# Binder wiki: a minibinder for a fructose-specific PTS component

The surface to be covered is one face of a target helix, together with a neighboring loop and a strand edge. It is largely greasy, but lysines, an arginine and histidines give it a basic character. It belongs to the fructose-specific IIABC component of the phosphotransferase system (PTS) from Francisellaceae, a member of a family that imports and phosphorylates sugars in bacteria. The sequence used may be a single domain.

Nothing here has been measured: structures and outcomes alike are computed.

Target sequence: MNLKALIDKKNIILNLNIESKKRLIEFFANRIADTYPDVSEDLVLKNIYKRERIGNTYIGKNIYIPHCRVENLMTTRLIIVTLKNSYYDDSVNDDIKIAVGVFFPENISTIHMELLKQLALYLKEDKIQQYFQSAENSEDLYNLIINPSNE

Starting binder: QKKEKRKELTDEDYEQLDKFPDKFFKILRKFFNSGSSSNDSDDEEELLKILEKFEKKMEKFLERARKGLSSDEFVEEILKLFDKLLKADDDLQ

In the starting model, the binder's first helix does most of the work. Its Leu28 and Phe32 pack against the target's Ile59 and Ala120, while Arg29 hydrogen-bonds around Asn56 and Tyr58. The binder's second helix adds Leu48 and Leu51 against Lys117. Each candidate below is compared with the incumbent, the best design so far.

## 1. Positions 21 and 22

Swapping in proline 21 to glutamate and aspartate 22 to histidine is predicted to leave the binder a much stronger binder of the target. Both mutations carry forward. In the first helix, Pro21 hardly reaches the target's Arg51, while Asp22 forms a salt bridge with it and packs against Ile54. Afterwards Glu21 holds the salt bridge and also hydrogen-bonds to His67; His22 keeps only Ile54. An acid at 21 probably suits this basic spot, though the two mutations are not separated.

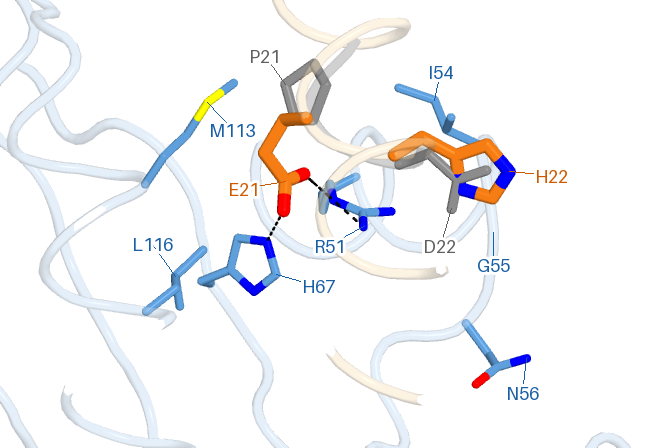
Close-up of proline 21 to glutamate and aspartate 22 to histidine, with old side chains gray, new ones orange and target residues, including Arg51, Ile54 and His67, blue. The close-ups each come from a single predicted structure, whose polar contacts are dashed; the text follows the consensus of the predictions, so the two can differ.

## 2. Positions 9 and 34

Computationally, the binder carrying leucine 9 to methionine and serine 34 to histidine binds comparably to the incumbent, which stays. Leu9, in the loop before the first helix, packs against the target's Ile108; Met9 has no lasting contact. Residue 34, in the loop after that helix, hydrogen-bonds to Lys124 through its backbone in both versions, which may be why its side chain matters little.

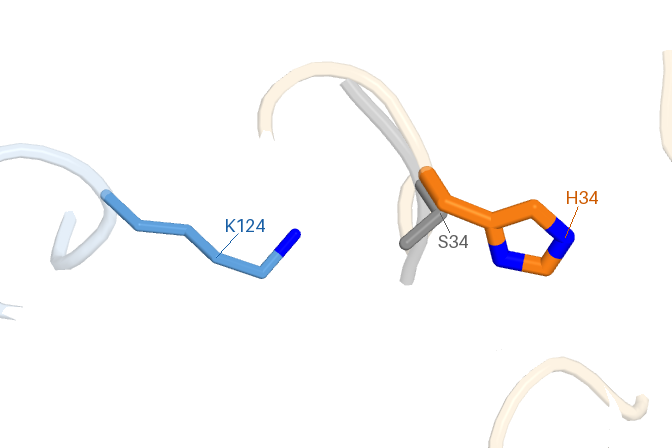
Close-up of serine 34 to histidine beside the target's Lys124.

## 3. Positions 24 and 25

The variant with phenylalanine 24 to isoleucine and phenylalanine 25 to methionine is predicted to bind less strongly, so the incumbent stays. Both residues sit in the first helix. Phe24 packs against the target's Met113, and Ile24 still does. Phe25 covers Thr57, Tyr58, Ile59 and His67, whereas Met25 keeps only Thr57. Isoleucine's smaller size may leave Met113 less well covered, but the pair cannot be split.

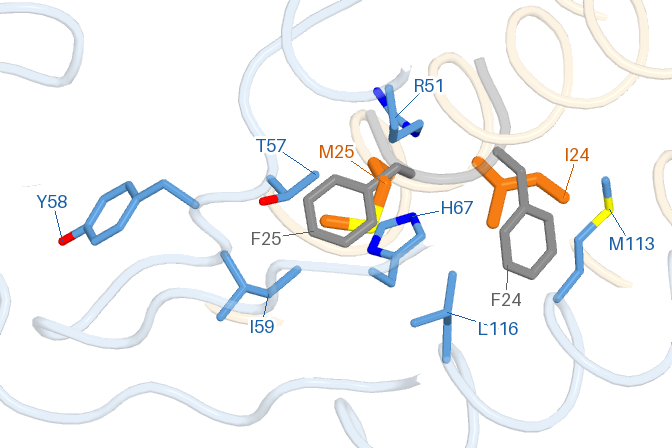
Close-up of phenylalanine 24 to isoleucine and phenylalanine 25 to methionine, with target residues including Thr57, Tyr58, Ile59 and Met113.

## 4. Positions 29 and 32

The binder with arginine 29 to lysine and phenylalanine 32 to lysine should, by prediction, bind the target less avidly than the incumbent, which is retained. Arg29 hydrogen-bonds to Asn56 and to the backbone of Asn56 and Tyr58; Lys29 loses these bonds but still packs against Tyr58 and Ile59. Phe32 lies against Ile59, Gly60, Lys61, Ala120, Leu123 and Lys124, and Lys32 loses all that packing. A positive charge is probably a poor fit for a greasy site flanked by the target's own lysines.

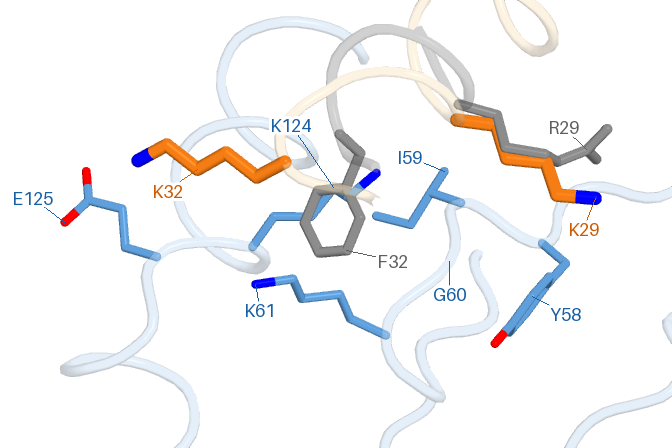
Close-up of arginine 29 to lysine and phenylalanine 32 to lysine, with the old binder laid onto the new pose and target residues including Tyr58, Ile59, Lys61 and Lys124.

## 5. Positions 25 and 34

Of the two, the incumbent and the variant with phenylalanine 25 to methionine and serine 34 to threonine, neither is predicted to be the better binder. The incumbent stays. Met25 again touches only the target's Thr57, giving up Tyr58, Ile59 and His67. Thr34 keeps the backbone hydrogen bond to Lys124. The contacts lost at 25 would suggest a penalty, so they do not explain the tie.

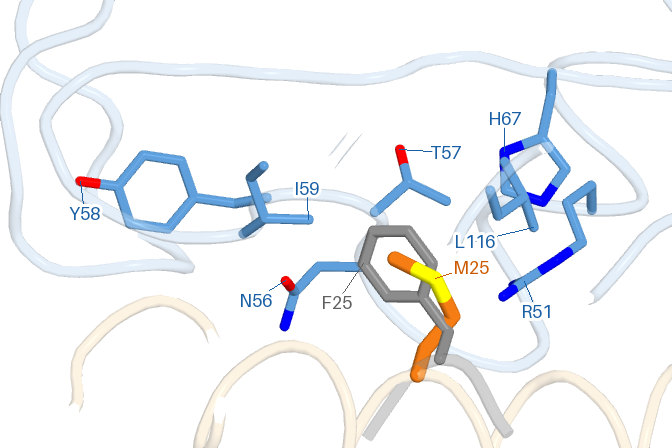
Close-up of phenylalanine 25 to methionine, with target residues including Thr57, Tyr58, Ile59 and His67.

## 6. Positions 54 and 62

As for phenylalanine 54 to leucine and leucine 62 to phenylalanine, the binder is predicted to end up binding about as well as before, and the incumbent stays. Both positions are in the second helix. Phe54 packs against the target's Met113, a contact Leu54 does not hold. Leu62 packs against Ile108 and Ser109; Phe62 shifts to Ser109 and Thr110. Exchanging one greasy side chain for another probably preserves enough of the packing at 62.

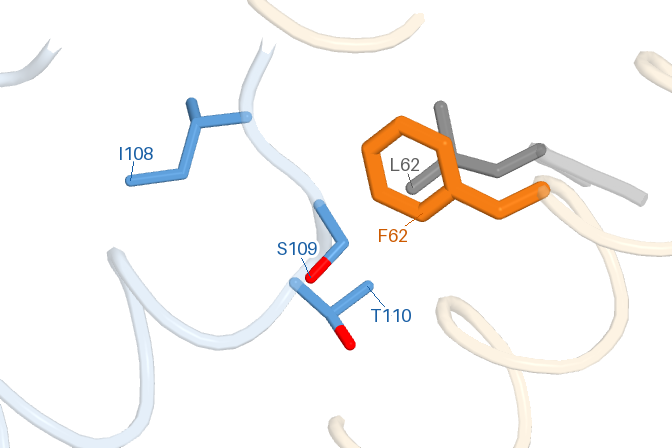
Close-up of leucine 62 to phenylalanine beside the target's Ile108, Ser109 and Thr110.

## 7. Positions 22 and 44

Swapping in histidine 22 to alanine and glutamate 44 to aspartate is predicted to leave an equally good binder of the target, so the incumbent stays. In the first helix, His22 and Ala22 both pack against the target's Ile54. In the second, Glu44 packs against Lys124 and forms a salt bridge with it; Asp44 keeps the salt bridge. The preserved negative charge probably helps explain the tie.

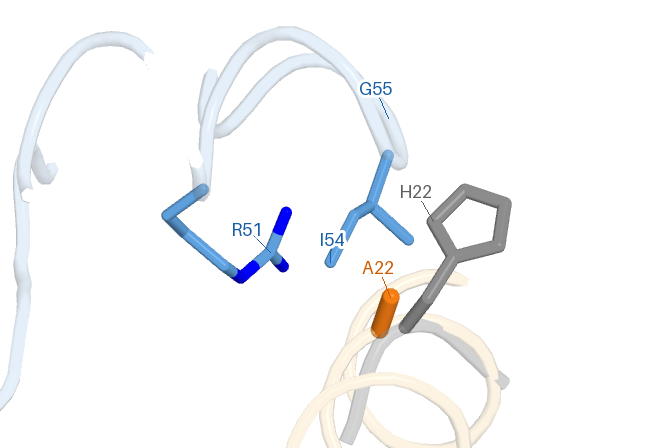
Close-up of histidine 22 to alanine, with the target's Arg51, Ile54 and Gly55.

## 8. Positions 18 and 32

Computationally, the binder carrying aspartate 18 to glutamate and phenylalanine 32 to methionine binds comparably to the incumbent, which is kept. Asp18 pairs with the target's Arg69, while Glu18 pairs with Lys50; both touch Ile54. Met32 gives up only Gly60 among the contacts of Phe32. Methionine is long and greasy enough, it seems, to stand in for phenylalanine here.

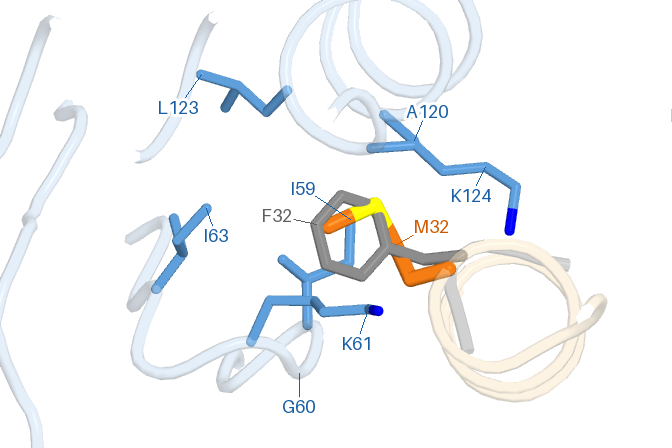
Close-up of phenylalanine 32 to methionine, with target residues including Ile59, Lys61, Ala120 and Leu123.

## 9. Positions 21 and 28

The variant with glutamate 21 to glutamine and leucine 28 to proline is predicted to bind far less strongly, and the incumbent stays. Glu21 pairs with the target's Arg51 and hydrogen-bonds to His67; Leu28 packs against Ile59, Leu116, Lys117 and Ala120. The new model is too uncertain to place either replacement. Proline within a helix tends to disrupt it, a likely cause, though the loss of charge at 21 may also contribute.

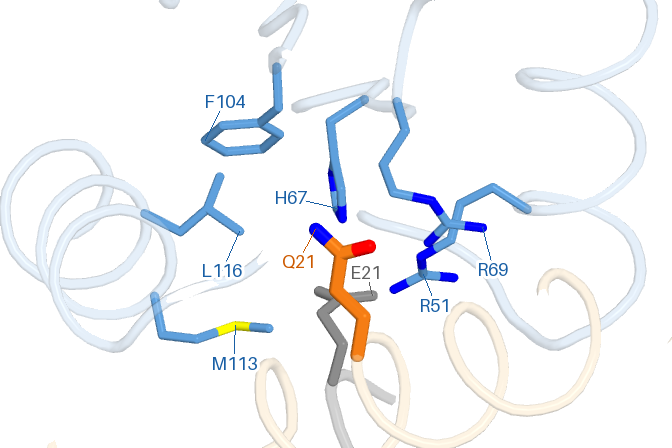
Close-up of glutamate 21 to glutamine, with target residues including Arg51, His67 and Arg69.

## 10. Positions 28 and 32

The binder with leucine 28 to valine and phenylalanine 32 to tyrosine should, by prediction, bind the target far less avidly than the incumbent, which remains. Val28 keeps the target's Ile59 and Ala120 but loses Leu116 and Lys117. Tyr32 no longer packs against Ala120 or Leu123, although its side chain gains hydrogen bonds to the backbone of Ala120 and Lys124. The lost greasy contact probably outweighs those bonds.

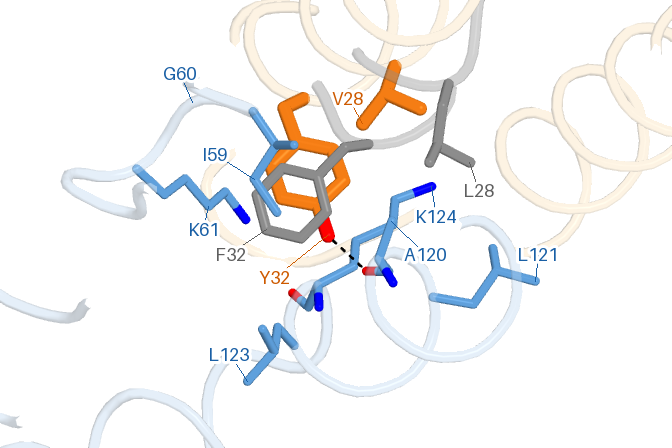
Close-up of leucine 28 to valine and phenylalanine 32 to tyrosine, with target residues including Ile59, Ala120, Leu123 and Lys124.

## 11. Positions 21 and 34

Of the two, the incumbent and the variant with glutamate 21 to arginine and serine 34 to histidine, the better predicted binder is the incumbent. Arg21 drops the target's Arg51 and His67 and packs against Met113 instead. His34 keeps its backbone bond to Lys124. Like charges at 21 and Arg51 are the probable problem, since histidine 34 also appears in the tied candidate 2.

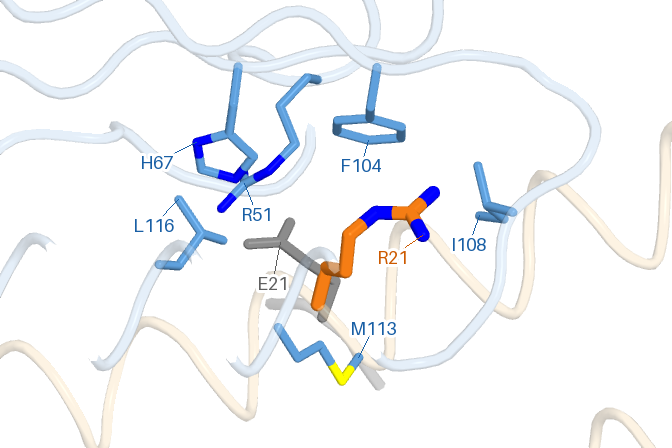
Close-up of glutamate 21 to arginine, with target residues including Arg51, His67 and Met113.

## 12. Positions 28 and 44

As for leucine 28 to tryptophan and glutamate 44 to lysine, the binder is predicted to end up binding much worse, and the incumbent stays. Trp28 loses the target's Leu116 and Lys117 but reaches Leu121 and Lys124, and its side chain hydrogen-bonds to the backbone of Ile59. Lys44 loses its hold on Lys124, probably because the two charges now repel. How much each mutation costs is unresolved.

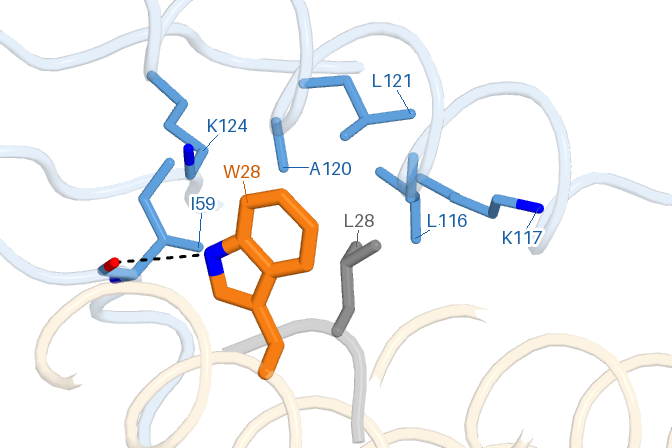
Close-up of leucine 28 to tryptophan, with target residues including Ile59, Leu116, Lys117 and Ala120.

## 13. Positions 32 and 54

Swapping in phenylalanine 32 to leucine and phenylalanine 54 to histidine is predicted to leave a much weaker binder of the target; the incumbent stays. Leu32 keeps the target's Ile59, Lys61, Ala120 and Leu123 but loses Gly60, Lys124 and the backbone bond to Lys124. His54 only grazes Met113. Leucine is probably too short to fill the space at 32, though histidine 54 may share the blame.

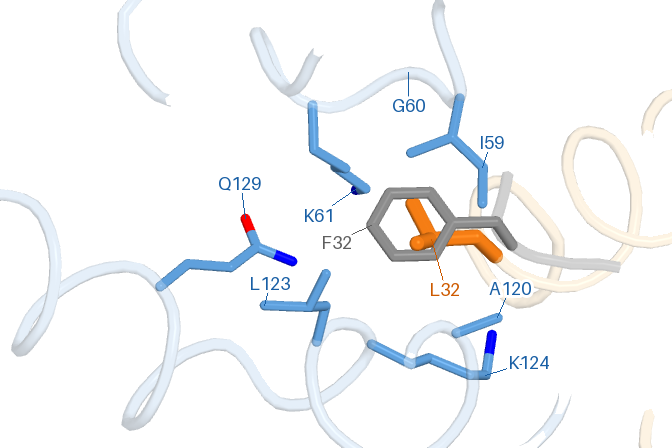
Close-up of phenylalanine 32 to leucine, with target residues including Ile59, Gly60, Leu123 and Lys124.

## 14. Positions 20 and 59

Computationally, the binder carrying phenylalanine 20 to methionine and glutamate 59 to serine binds comparably to the incumbent, which stays. Phe20, in the first helix, only brushes the target's Met113, and Met20 has no steady contact. In the second helix, Glu59 packs against Thr110, which Ser59 scarcely reaches. There is probably little contact here to lose.

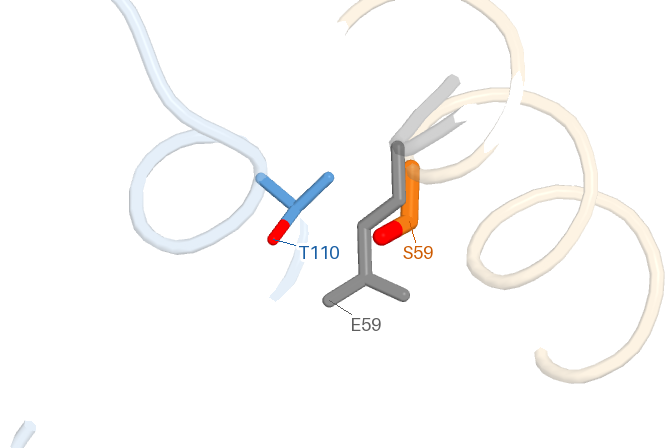
Close-up of glutamate 59 to serine beside the target's Thr110.

## 15. Positions 25 and 55

The variant with phenylalanine 25 to methionine and glutamate 55 to methionine is predicted to bind more strongly, and it becomes the incumbent with both mutations. Met25 once more keeps only the target's Thr57. In the second helix, Glu55 pairs with Lys117 but lies close to the like-charged Glu114; Met55 packs against Met113, Glu114 and Lys117. Relief from that repulsion is a plausible reason. Methionine 25 also appears in the tied candidate 5, which points towards 55 without proving it.

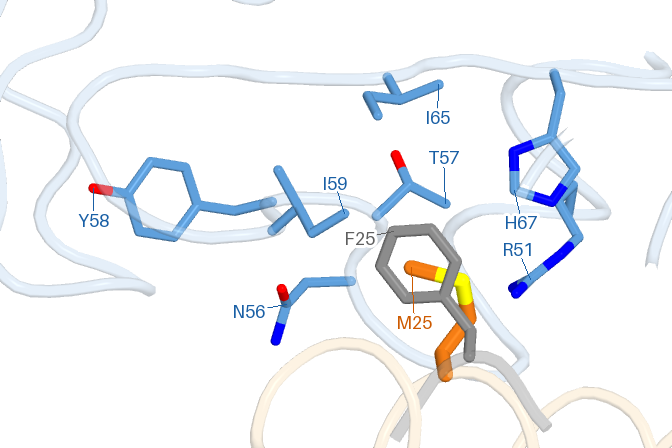
Close-up of phenylalanine 25 to methionine, with target residues including Thr57, Tyr58, Ile59 and His67.

## 16. Positions 11 and 47

The binder with aspartate 11 to glutamate and leucine 47 to alanine should, by prediction, bind the target less avidly than the incumbent, which stays. Asp11, in the first helix, touches nothing on the target, whereas Glu11 forms a salt bridge with Lys50. Residue 47, in the second helix, has no steady target contact in either version. The contacts at these positions do not explain the loss.

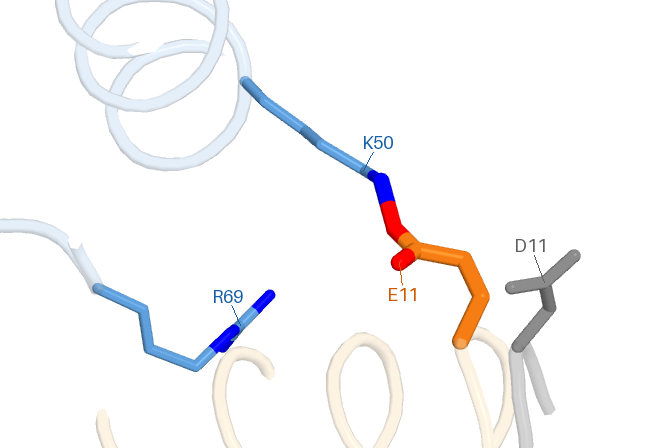
Close-up of aspartate 11 to glutamate, with the old binder laid onto the new pose and the target's Lys50 and Arg69.

## 17. Positions 47 and 54

Of the two, the incumbent and the variant with leucine 47 to alanine and phenylalanine 54 to leucine, the better predicted binder is the incumbent. Neither position has a steady target contact before or after. Elsewhere, Phe32 loses its backbone bond to the target's Lys124, but why is unclear. Leucine 54 also appears in the tied candidate 6, though against an earlier incumbent.

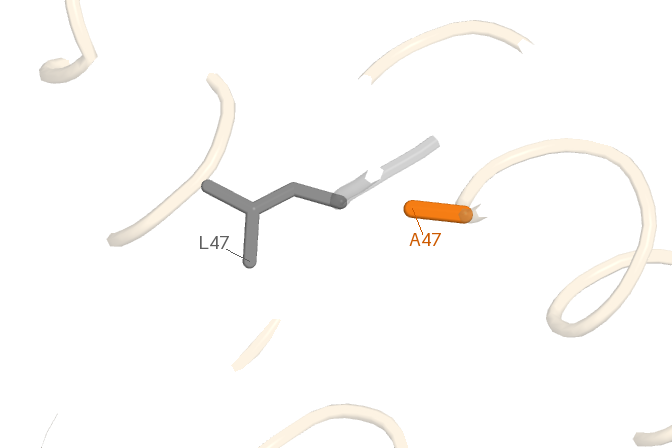
Close-up of leucine 47 to alanine, where no target residue is close enough to be drawn.

## 18. Positions 24 and 29

As for phenylalanine 24 to tyrosine and arginine 29 to lysine, the binder is predicted to end up binding worse, and the incumbent stays. Tyr24 loses the target's Leu116 but keeps Met113, adding a side-chain hydrogen bond to its backbone. Arg29 hydrogen-bonds to the backbone of Asn56 and Tyr58; Lys29 only packs against Ile59. The loss of arginine's bonds is a likely contributor.

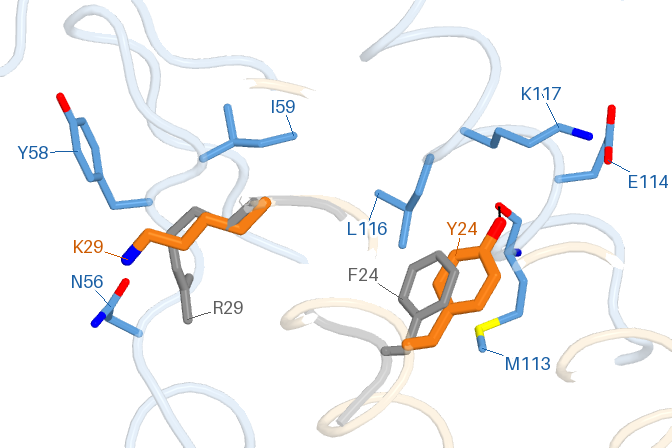
Close-up of phenylalanine 24 to tyrosine and arginine 29 to lysine, with target residues including Asn56, Tyr58, Met113 and Leu116.

## The final design

The best design overall is candidate 15, predicted to bind far better than the start. It carries glutamate 21, histidine 22, methionine 25 and methionine 55.

Final binder: QKKEKRKELTDEDYEQLDKFEHKFMKILRKFFNSGSSSNDSDDEEELLKILEKFMKKMEKFLERARKGLSSDEFVEEILKLFDKLLKADDDLQ

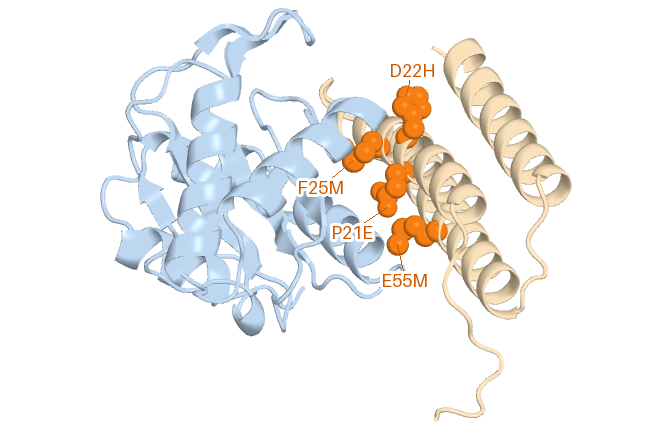
The whole final complex, with the target pale blue, the binder pale orange and the side chains that differ from the start shown as orange spheres.

## What this target wants from a binder

The predictions favor a greasy core on the binder's first helix. Leucine at 28 suits the target's Ile59, Leu116 and Ala120: proline, valine and tryptophan all appear in much weaker candidates, though never alone. Position 32 wants a long, greasy side chain. Phenylalanine and methionine serve about equally, while lysine, tyrosine and leucine appear only in losing pairs. Phenylalanine also looks the safer choice at 24, though its replacements were only tried in pairs, and methionine is acceptable at 25.

Around that core, charge and hydrogen bonding matter. Arginine at 29 looks better than lysine beside Asn56 and Tyr58, again on the evidence of pairs. An acid at 21 suits the basic area around Arg51, His67 and His112, and an acid at 44 suits Lys124. At 55, near both Glu114 and Lys117, methionine looks better than glutamate, though its benefit is not isolated.

The predictions advise against positive charge at 21, 32 and 44, and against proline at 28. Leucine 47 is best left alone: alanine there features in two weaker candidates, for reasons the contacts do not show. Positions 22, 34 and 59 appear more forgiving and leave room for other needs.